Target sequence, a RelE/ParE family toxin from a type II toxin-antitoxin system: MAELNFHPSIYQEVQEAYSWYEQQAAGLGEVFIGELEAACESIRSLPETWPKFGKRTRRFLLTKFPYAVVYTPSTSTCHVVAVELNRFAVASKPGSFPRDQVD

Starting nanobody sequence: QLQLVETGGGLVKPGGSLRLSCVVSGFVLGWRRMAWVRQAPGKELEWVSDIDPVKGKYYYADSVKGRFTISTDNAKNTLYLQMSSLKPEDTAVYYCARGSLGGSGGLDYWGQGTQVTVSS

This is the structural model for those sequences.
């Protein structure tokens, strides 16, 4: 399994998303963290499987939240460069938790 | 694979200092509540300190407040407990543990522990 290294700004971005979802409903931020951890495990397990996004990046879209994990795959280490709102995500699935993007 | 490994325990004289380390793998340290829990010989577990980086909150038991400092280094995936002004009463096995999701306040995964002995 590959290791993940995170850009330092991601910790604050995840904290802000957690806080926003907790304001919508108690416990929703914890569901967000759980899905984000599952996404990271999927990337560790199969780092070359997820859709290409840029020249050297790939993007894993969360299922219930309009967030994506953007990373650069490597043979032993994947570099996660963003955890961000997906500007083009449409949260139409049953059980999803949409969030309007701020421009 | 999920692992928590404590190091840094040992023998120290009263008034001394130690820094315990807990290196984690298999999860993101900065997204989970983490705790230090200790057990003195023949005694029940005692919750020493915890840190919730997502909520930005810290806790210290009254018995260690002002003497112990919990912290993390996300780049190294390491949780620390800086212990100063150590007393014989601080003698225990110290465990690091990860907080459960779901708001229960429980701990879902534990390290093997590291022995701290404070003796003159």
């Amino acid at each position: 399994m590959a290791e993940l290294n995170f850009h330092p700004s991601i910790y604050q971005e995840v904290q802000e998303a957690y806080s926003w979802y907790e304001q919508q409903a108690a416990g929703l931020g914890e569901v967000f963290i759980g899905e984000l951890e599952a996404a990271c495990e999927s990337i560790r397990s199969l780092p070359e499987t997820w859709p290409k996004f840029g020249k050297r990046t790939r993007r894993f879209l969360l299922t219930k939240f309009p967030y994506a994990v953007v990373y650069t795959p490597s043979t032993s280490t994947c570099h996660v460069v963003a955890v961000e709102l997906n500007r083009f995500a449409v949260a139409s699935k049953p059980g999803s938790f949409p969030r309007d993007q701020v421009d | 694979q999920l692992q928590l490994v404590e190091t840094g325990g040992g023998l120290v004289k009263p008034g001394g200092s130690l820094r315990l380390s807990c290196v984690v793998s298999g999860f993101v340290l900065g997204w989970r509540r983490m705790a230090w829990v200790r057990q003195a010989p023949g005694k029940e577990l005692e919750w020493v300190s915890d840190i919730d980086p997502v909520k930005g909150k810290y806790y210290y038991a009254d018995s260690v407040k002002g003497r112990f400092t919990i912290s993390t280094d996300n780049a190294k995936n390491t949780l620390y407990l800086q212990m100063s002004s150590l007393k014989p009463e601080d003698t225990a096995v110290y465990y690091c543990a990860r907080g459960s999701l779901g708001g229960s306040g429980g701990l879902d995964y534990w390290g093997q522990g590291t022995q701290v002995t404070v003796s003159s």

The site is mostly helical. Target F6, on a strand, joins V14, I33, L36 and C40 in a hydrophobic patch bordered by E37. In the nanobody's CDR1, W31 covers this patch, V28 meets target F6 and R32 pairs with target E37. CDR2 reaches target Q15 and Y18, CDR3 hydrogen-bonds to target E30, and framework N74 rests on target Y11. Numbering is sequential along each chain, not by an antibody scheme. All structures and effects on binding come from computation, not experiment.

## Mutant 1

After K55E and G103I, the binder is predicted to lose affinity relative to the start, which remains the incumbent, or best design so far. K55 in CDR2 lies on target Y18, and the G103 backbone in CDR3 bonds to target E30. The mutant cannot be placed reliably; charge reversal, added bulk or both may be responsible.

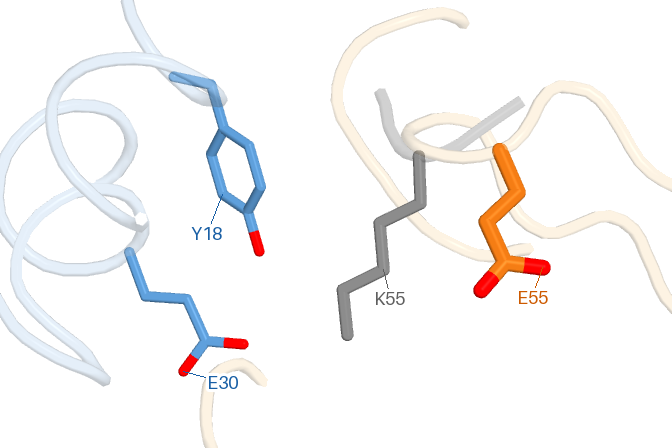
K55E with target Y18 and E30, showing the old side chain in gray, the new in orange and target residues in blue. In every panel, a dashed line is a polar contact in that particular model; the text counts only contacts that most of the models share.

## Mutant 2

R32Y, placed in the incumbent, shifts predicted binding unfavorably. The mutant's pose is uncertain, but a neutral tyrosine cannot reproduce the arginine's salt bridge to target E37.

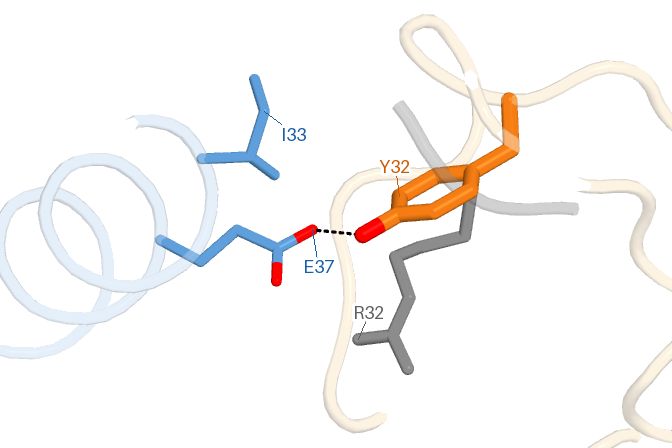
R32Y with target I33 and E37.

## Mutant 3

W31Y with V54I is expected to make the binder inferior to the incumbent. W31 spans the hydrophobic patch, while V54 in CDR2 touches target Y18 and bonds through its backbone to target Q15. Tyrosine may cover less of the patch, but no dependable pose emerges and the two effects cannot be separated.

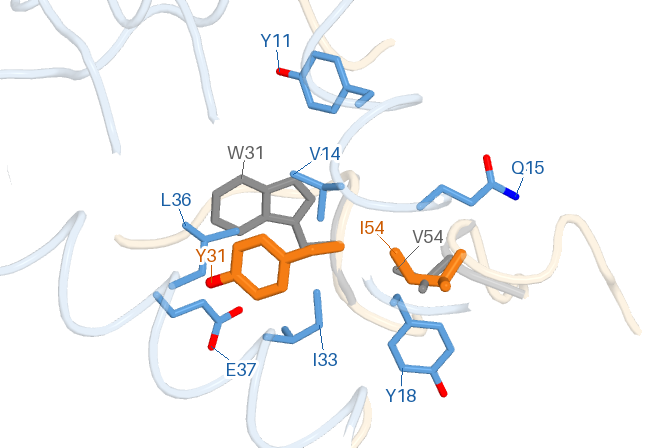
W31Y and V54I laid onto the incumbent's pose, with target V14, Q15, Y18, I33 and L36.

## Mutant 4

For W31Y with L101D, the direction of predicted binding is downward. Besides shrinking the ring at 31, this puts a carboxylate in CDR3 where L101 grazes target E30, I33, G34 and E37. Repulsion from the glutamates is plausible, though the binding geometry is unresolved.

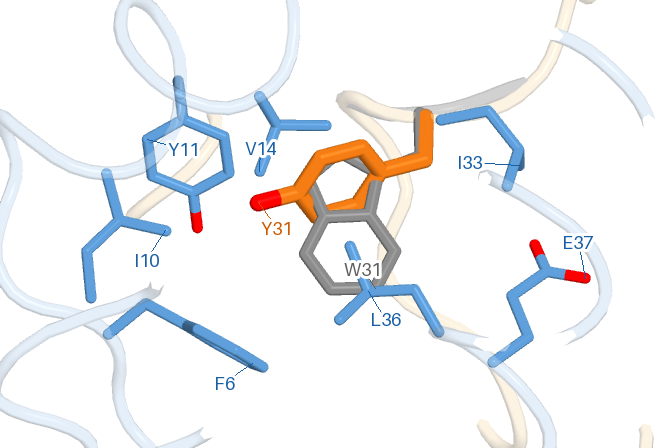
W31Y laid onto the incumbent's pose, with target F6, V14, I33, L36 and E37.

## Mutant 5

Computationally, the binder carrying V54L binds far more favorably, and it becomes the incumbent. Leucine keeps the backbone hydrogen bond to target Q15 and the contact with Y18, and adds packing against target Q15 and I33. Its extra carbon apparently lets it reach surface that valine leaves uncovered.

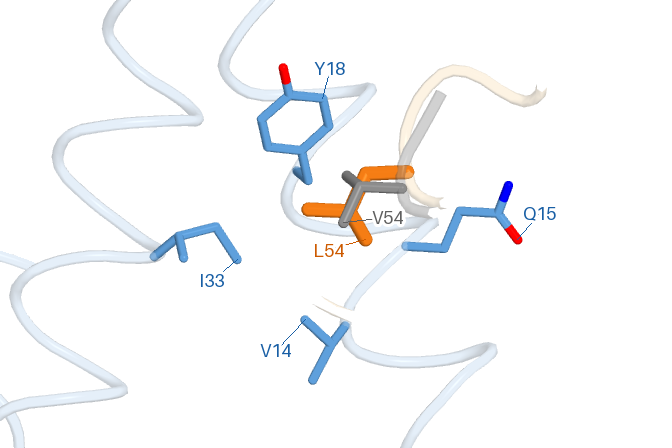
V54L with target V14, Q15, Y18 and I33.

## Mutant 6

After L54G, the binder shows a large predicted loss in affinity. No trustworthy pose is found, but glycine has no side chain to replace leucine against target Q15, Y18 and I33, and it may also loosen CDR2.

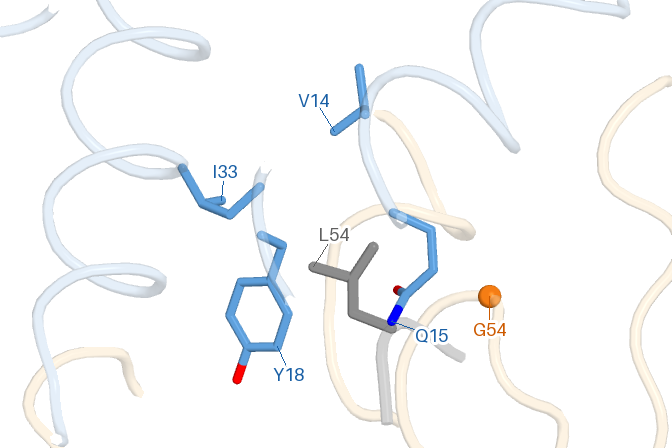
L54G with target V14, Q15, Y18 and I33.

## Mutant 7

R32N and L101V together shift computed binding sharply for the worse. Asparagine lacks the charge for the salt bridge to target E37, and valine shortens a side chain that now rests on target I33. Either could matter, and the mutant's own contacts are uncertain.

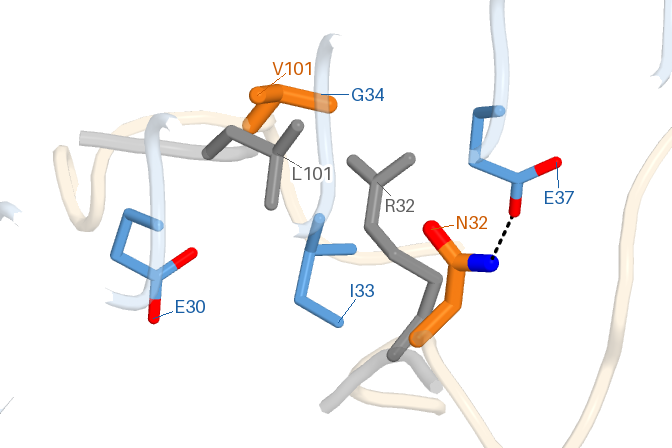
R32N and L101V with target E30, I33, G34 and E37.

## Mutant 8

K55Y is predicted to make the binder far inferior to the incumbent. Tyrosine lies against target Y18, as lysine does, and adds a hydrogen bond to target E22. These contacts do not explain the loss, and they show that an extra hydrogen bond need not improve a design.

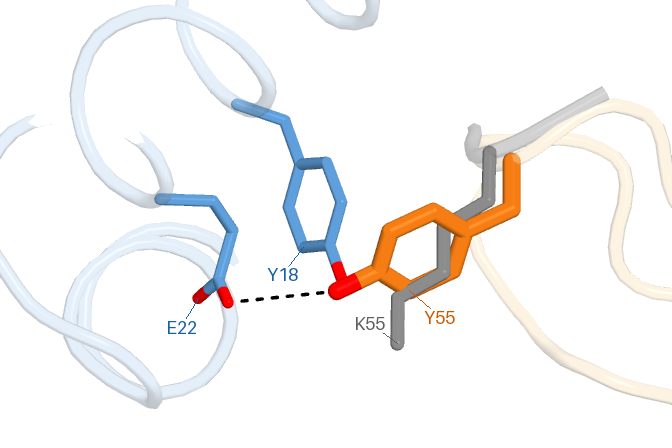
K55Y with target Y18 and E22.

## Mutant 9

With G30A and D52N, modelled binding moves upward, and both replacements are carried forward. In CDR1, alanine sets a methyl group against target Y11, where glycine has no lasting contact. CDR2 position 52 engages the target in neither form, although removing its negative charge could suit this acidic site. Neither replacement can be credited alone.

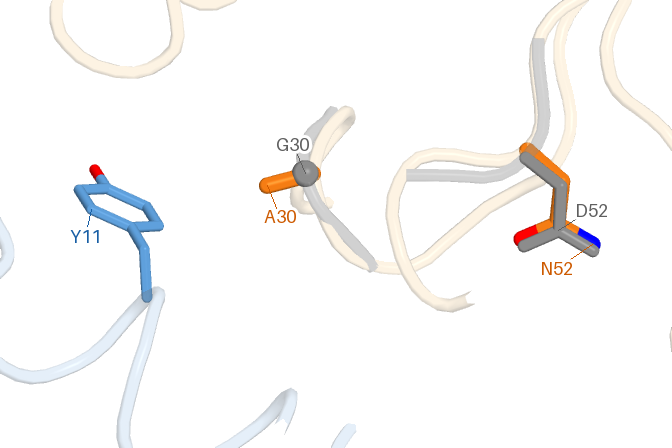
G30A and D52N with target Y11.

## Mutant 10

The binder carrying L54V and K55Y is computed to bind far less favorably than the incumbent. Its pose is unreliable, but valine presumably gives up leucine's reach to target Q15 and I33, while tyrosine at 55, beside target Y18, is already unfavorable alone.

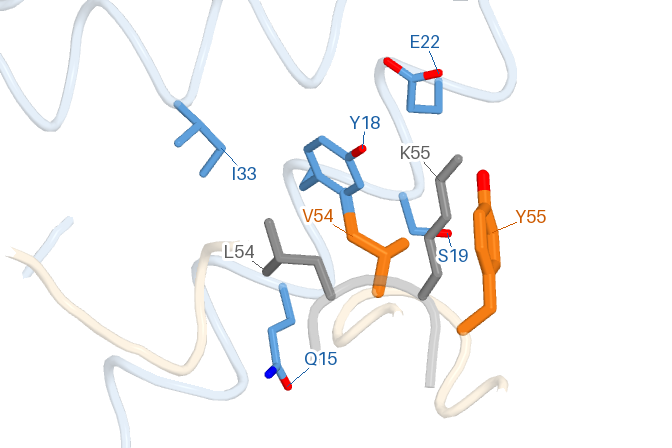
L54V and K55Y with target Q15, Y18, S19, E22 and I33.

## Mutant 11

After G102L, predicted affinity falls below the incumbent's. The backbone hydrogen bond from this CDR3 position to target E30 disappears, and the new leucine finds no stable partner. Binder L101 gains packing on target E30, evidently without compensating. Glycine may permit the loop shape that the bond needs.

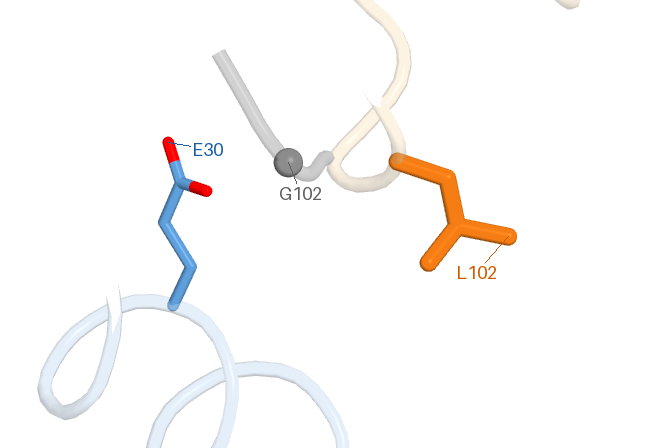
G102L with target E30.

## Mutant 12

A30V and K55I, placed in the incumbent, shift modelled binding unfavorably. Position 30 still meets target Y11 and position 55 still meets target Y18, so the contacts offer no explanation. Both new side chains are β-branched, and either may fit less comfortably against its aromatic partner.

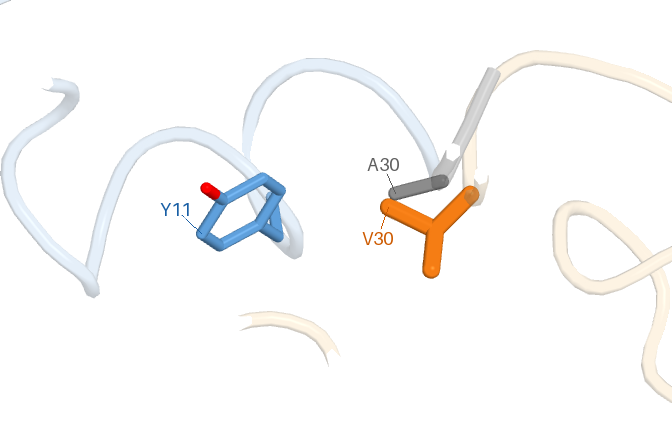
A30V with target Y11.

## Mutant 13

P53N with L107F is expected to leave the binder on par with the incumbent, and neither is retained. CDR2 position 53 keeps its backbone hydrogen bond to target Q15, although neighboring L54 loses its own. CDR3 position 107 makes no persistent target contact with either side chain.

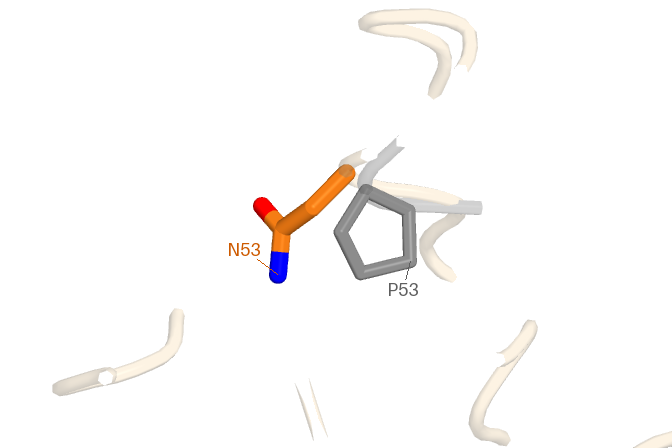
P53N, with no target residue close enough to draw.

## Mutant 14

For A30L with W31L, predicted binding moves steeply downward. Leucine at 31 lacks the broad indole face that covers the hydrophobic patch, and leucine at 30 may crowd target Y11. Without a credible pose, both explanations remain tentative.

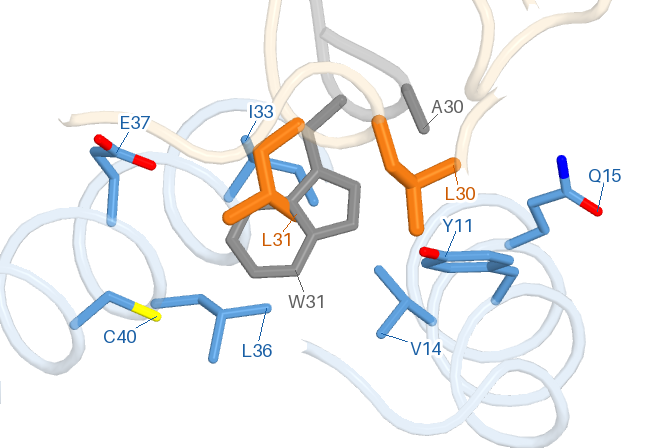
W31L and A30L with target Y11, V14, I33, L36 and C40.

## Mutant 15

Computationally, the G99H mutant binds more favorably than the incumbent and takes its place. Neither residue at this CDR3 position holds a steady contact with the target, so the gain has no direct explanation. An effect on loop conformation is possible.

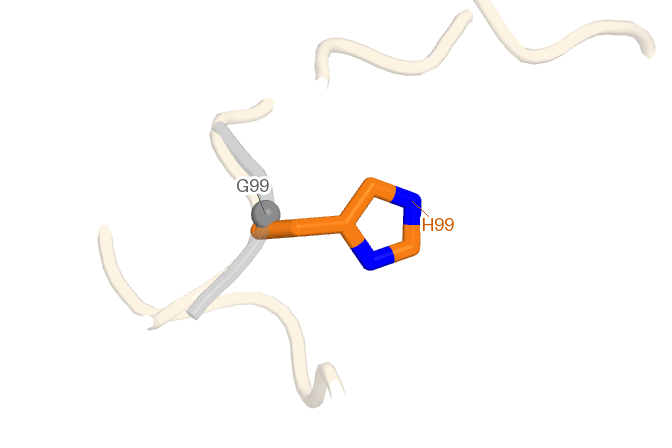
G99H, with no target residue close enough to draw.

## Mutant 16

After L29V and K57T, the binder shows a predicted gain in affinity, and both are kept. Position 29 in CDR1 and position 57 in CDR2 lack sustained target contacts before and after, but binder L101 gains packing on target E30. This suggests an indirect effect, although the same contact also appears in the unfavorable G102L mutant.

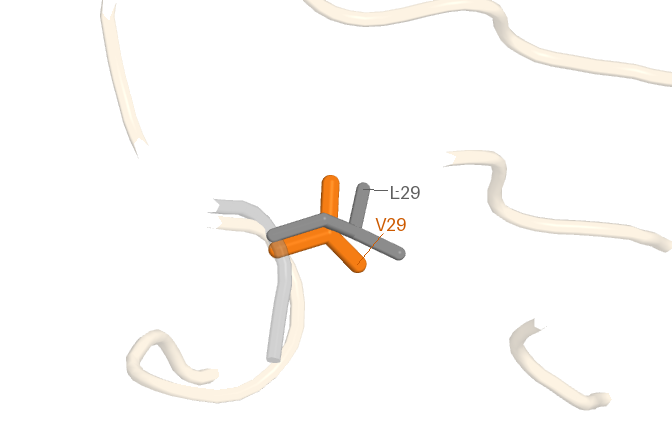
L29V, with no target residue close enough to draw.

## Mutant 17

G26A leaves predicted binding about where it is and is not adopted. This CDR1 position goes from brushing target R44 to forming a backbone hydrogen bond with it. A peripheral bond may offer little over hydrogen bonding to water.

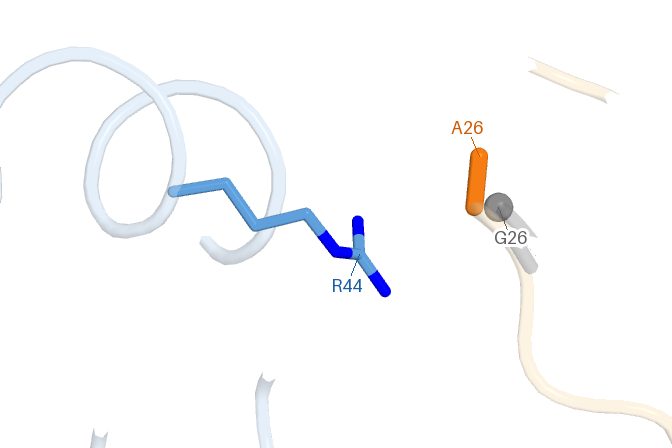
G26A with target R44.

## Mutant 18

W31I is predicted to make the binder far inferior to the incumbent. Isoleucine retains contact with target F6, V14 and L36 but no longer packs against I33, E37 or C40. Binder L54 and L101 also lose their packing on target Q15 and E30, respectively, suggesting that tryptophan helps seat the other loops.

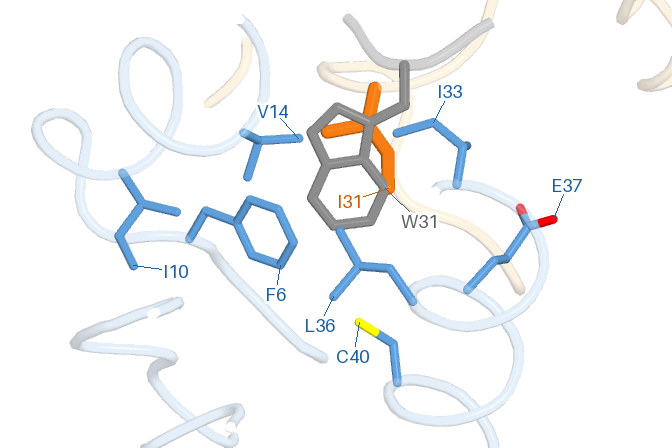
W31I with target F6, I10, V14, I33, L36, E37 and C40.

## Final design and target preferences

The best design is mutant 16, which carries L29V, G30A, D52N, V54L, K57T and G99H. Its interface is confidently modelled, and it is predicted to bind far better than the start.

Final sequence: QLQLVETGGGLVKPGGSLRLSCVVSGFVVAWRRMAWVRQAPGKELEWVSDINPLKGTYYYADSVKGRFTISTDNAKNTLYLQMSSLKPEDTAVYYCARHSLGGSGGLDYWGQGTQVTVSS

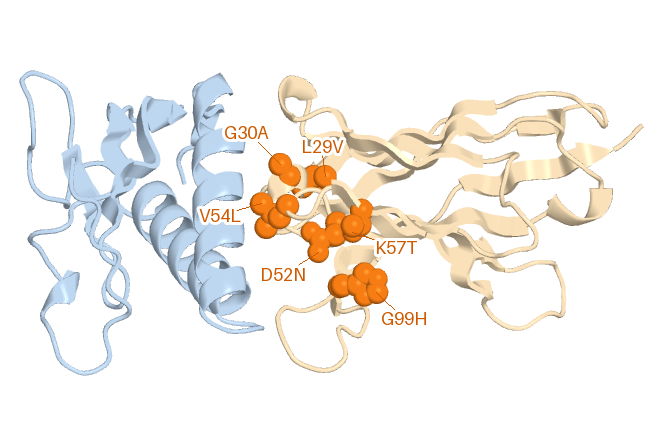
The final complex, with the target in pale blue, the binder in pale orange and side chains that differ from the start as orange spheres.

The predictions favor an interface built on a large aromatic, W31, across the target's hydrophobic patch, and an aliphatic side chain with enough reach, L54, against target V14, Q15, Y18 and I33. Around these, they favor positively charged R32 opposite target E37, K55 along target Y18, a small A30 on target Y11 and nonpolar L101 against target E30 and I33. Backbone hydrogen bonds link P53 and L54 to target Q15, and G102 to target E30. H99 and the V29/T57 pair are also favored, apparently indirectly.

The predictions disfavor smaller side chains at 31 or 54, tyrosine at 32 or 55, and leucine in place of G102. Acidic residues at 55 or 101 and bulkier ones at 30 or 103 also look unpromising, though each is tested only alongside another replacement.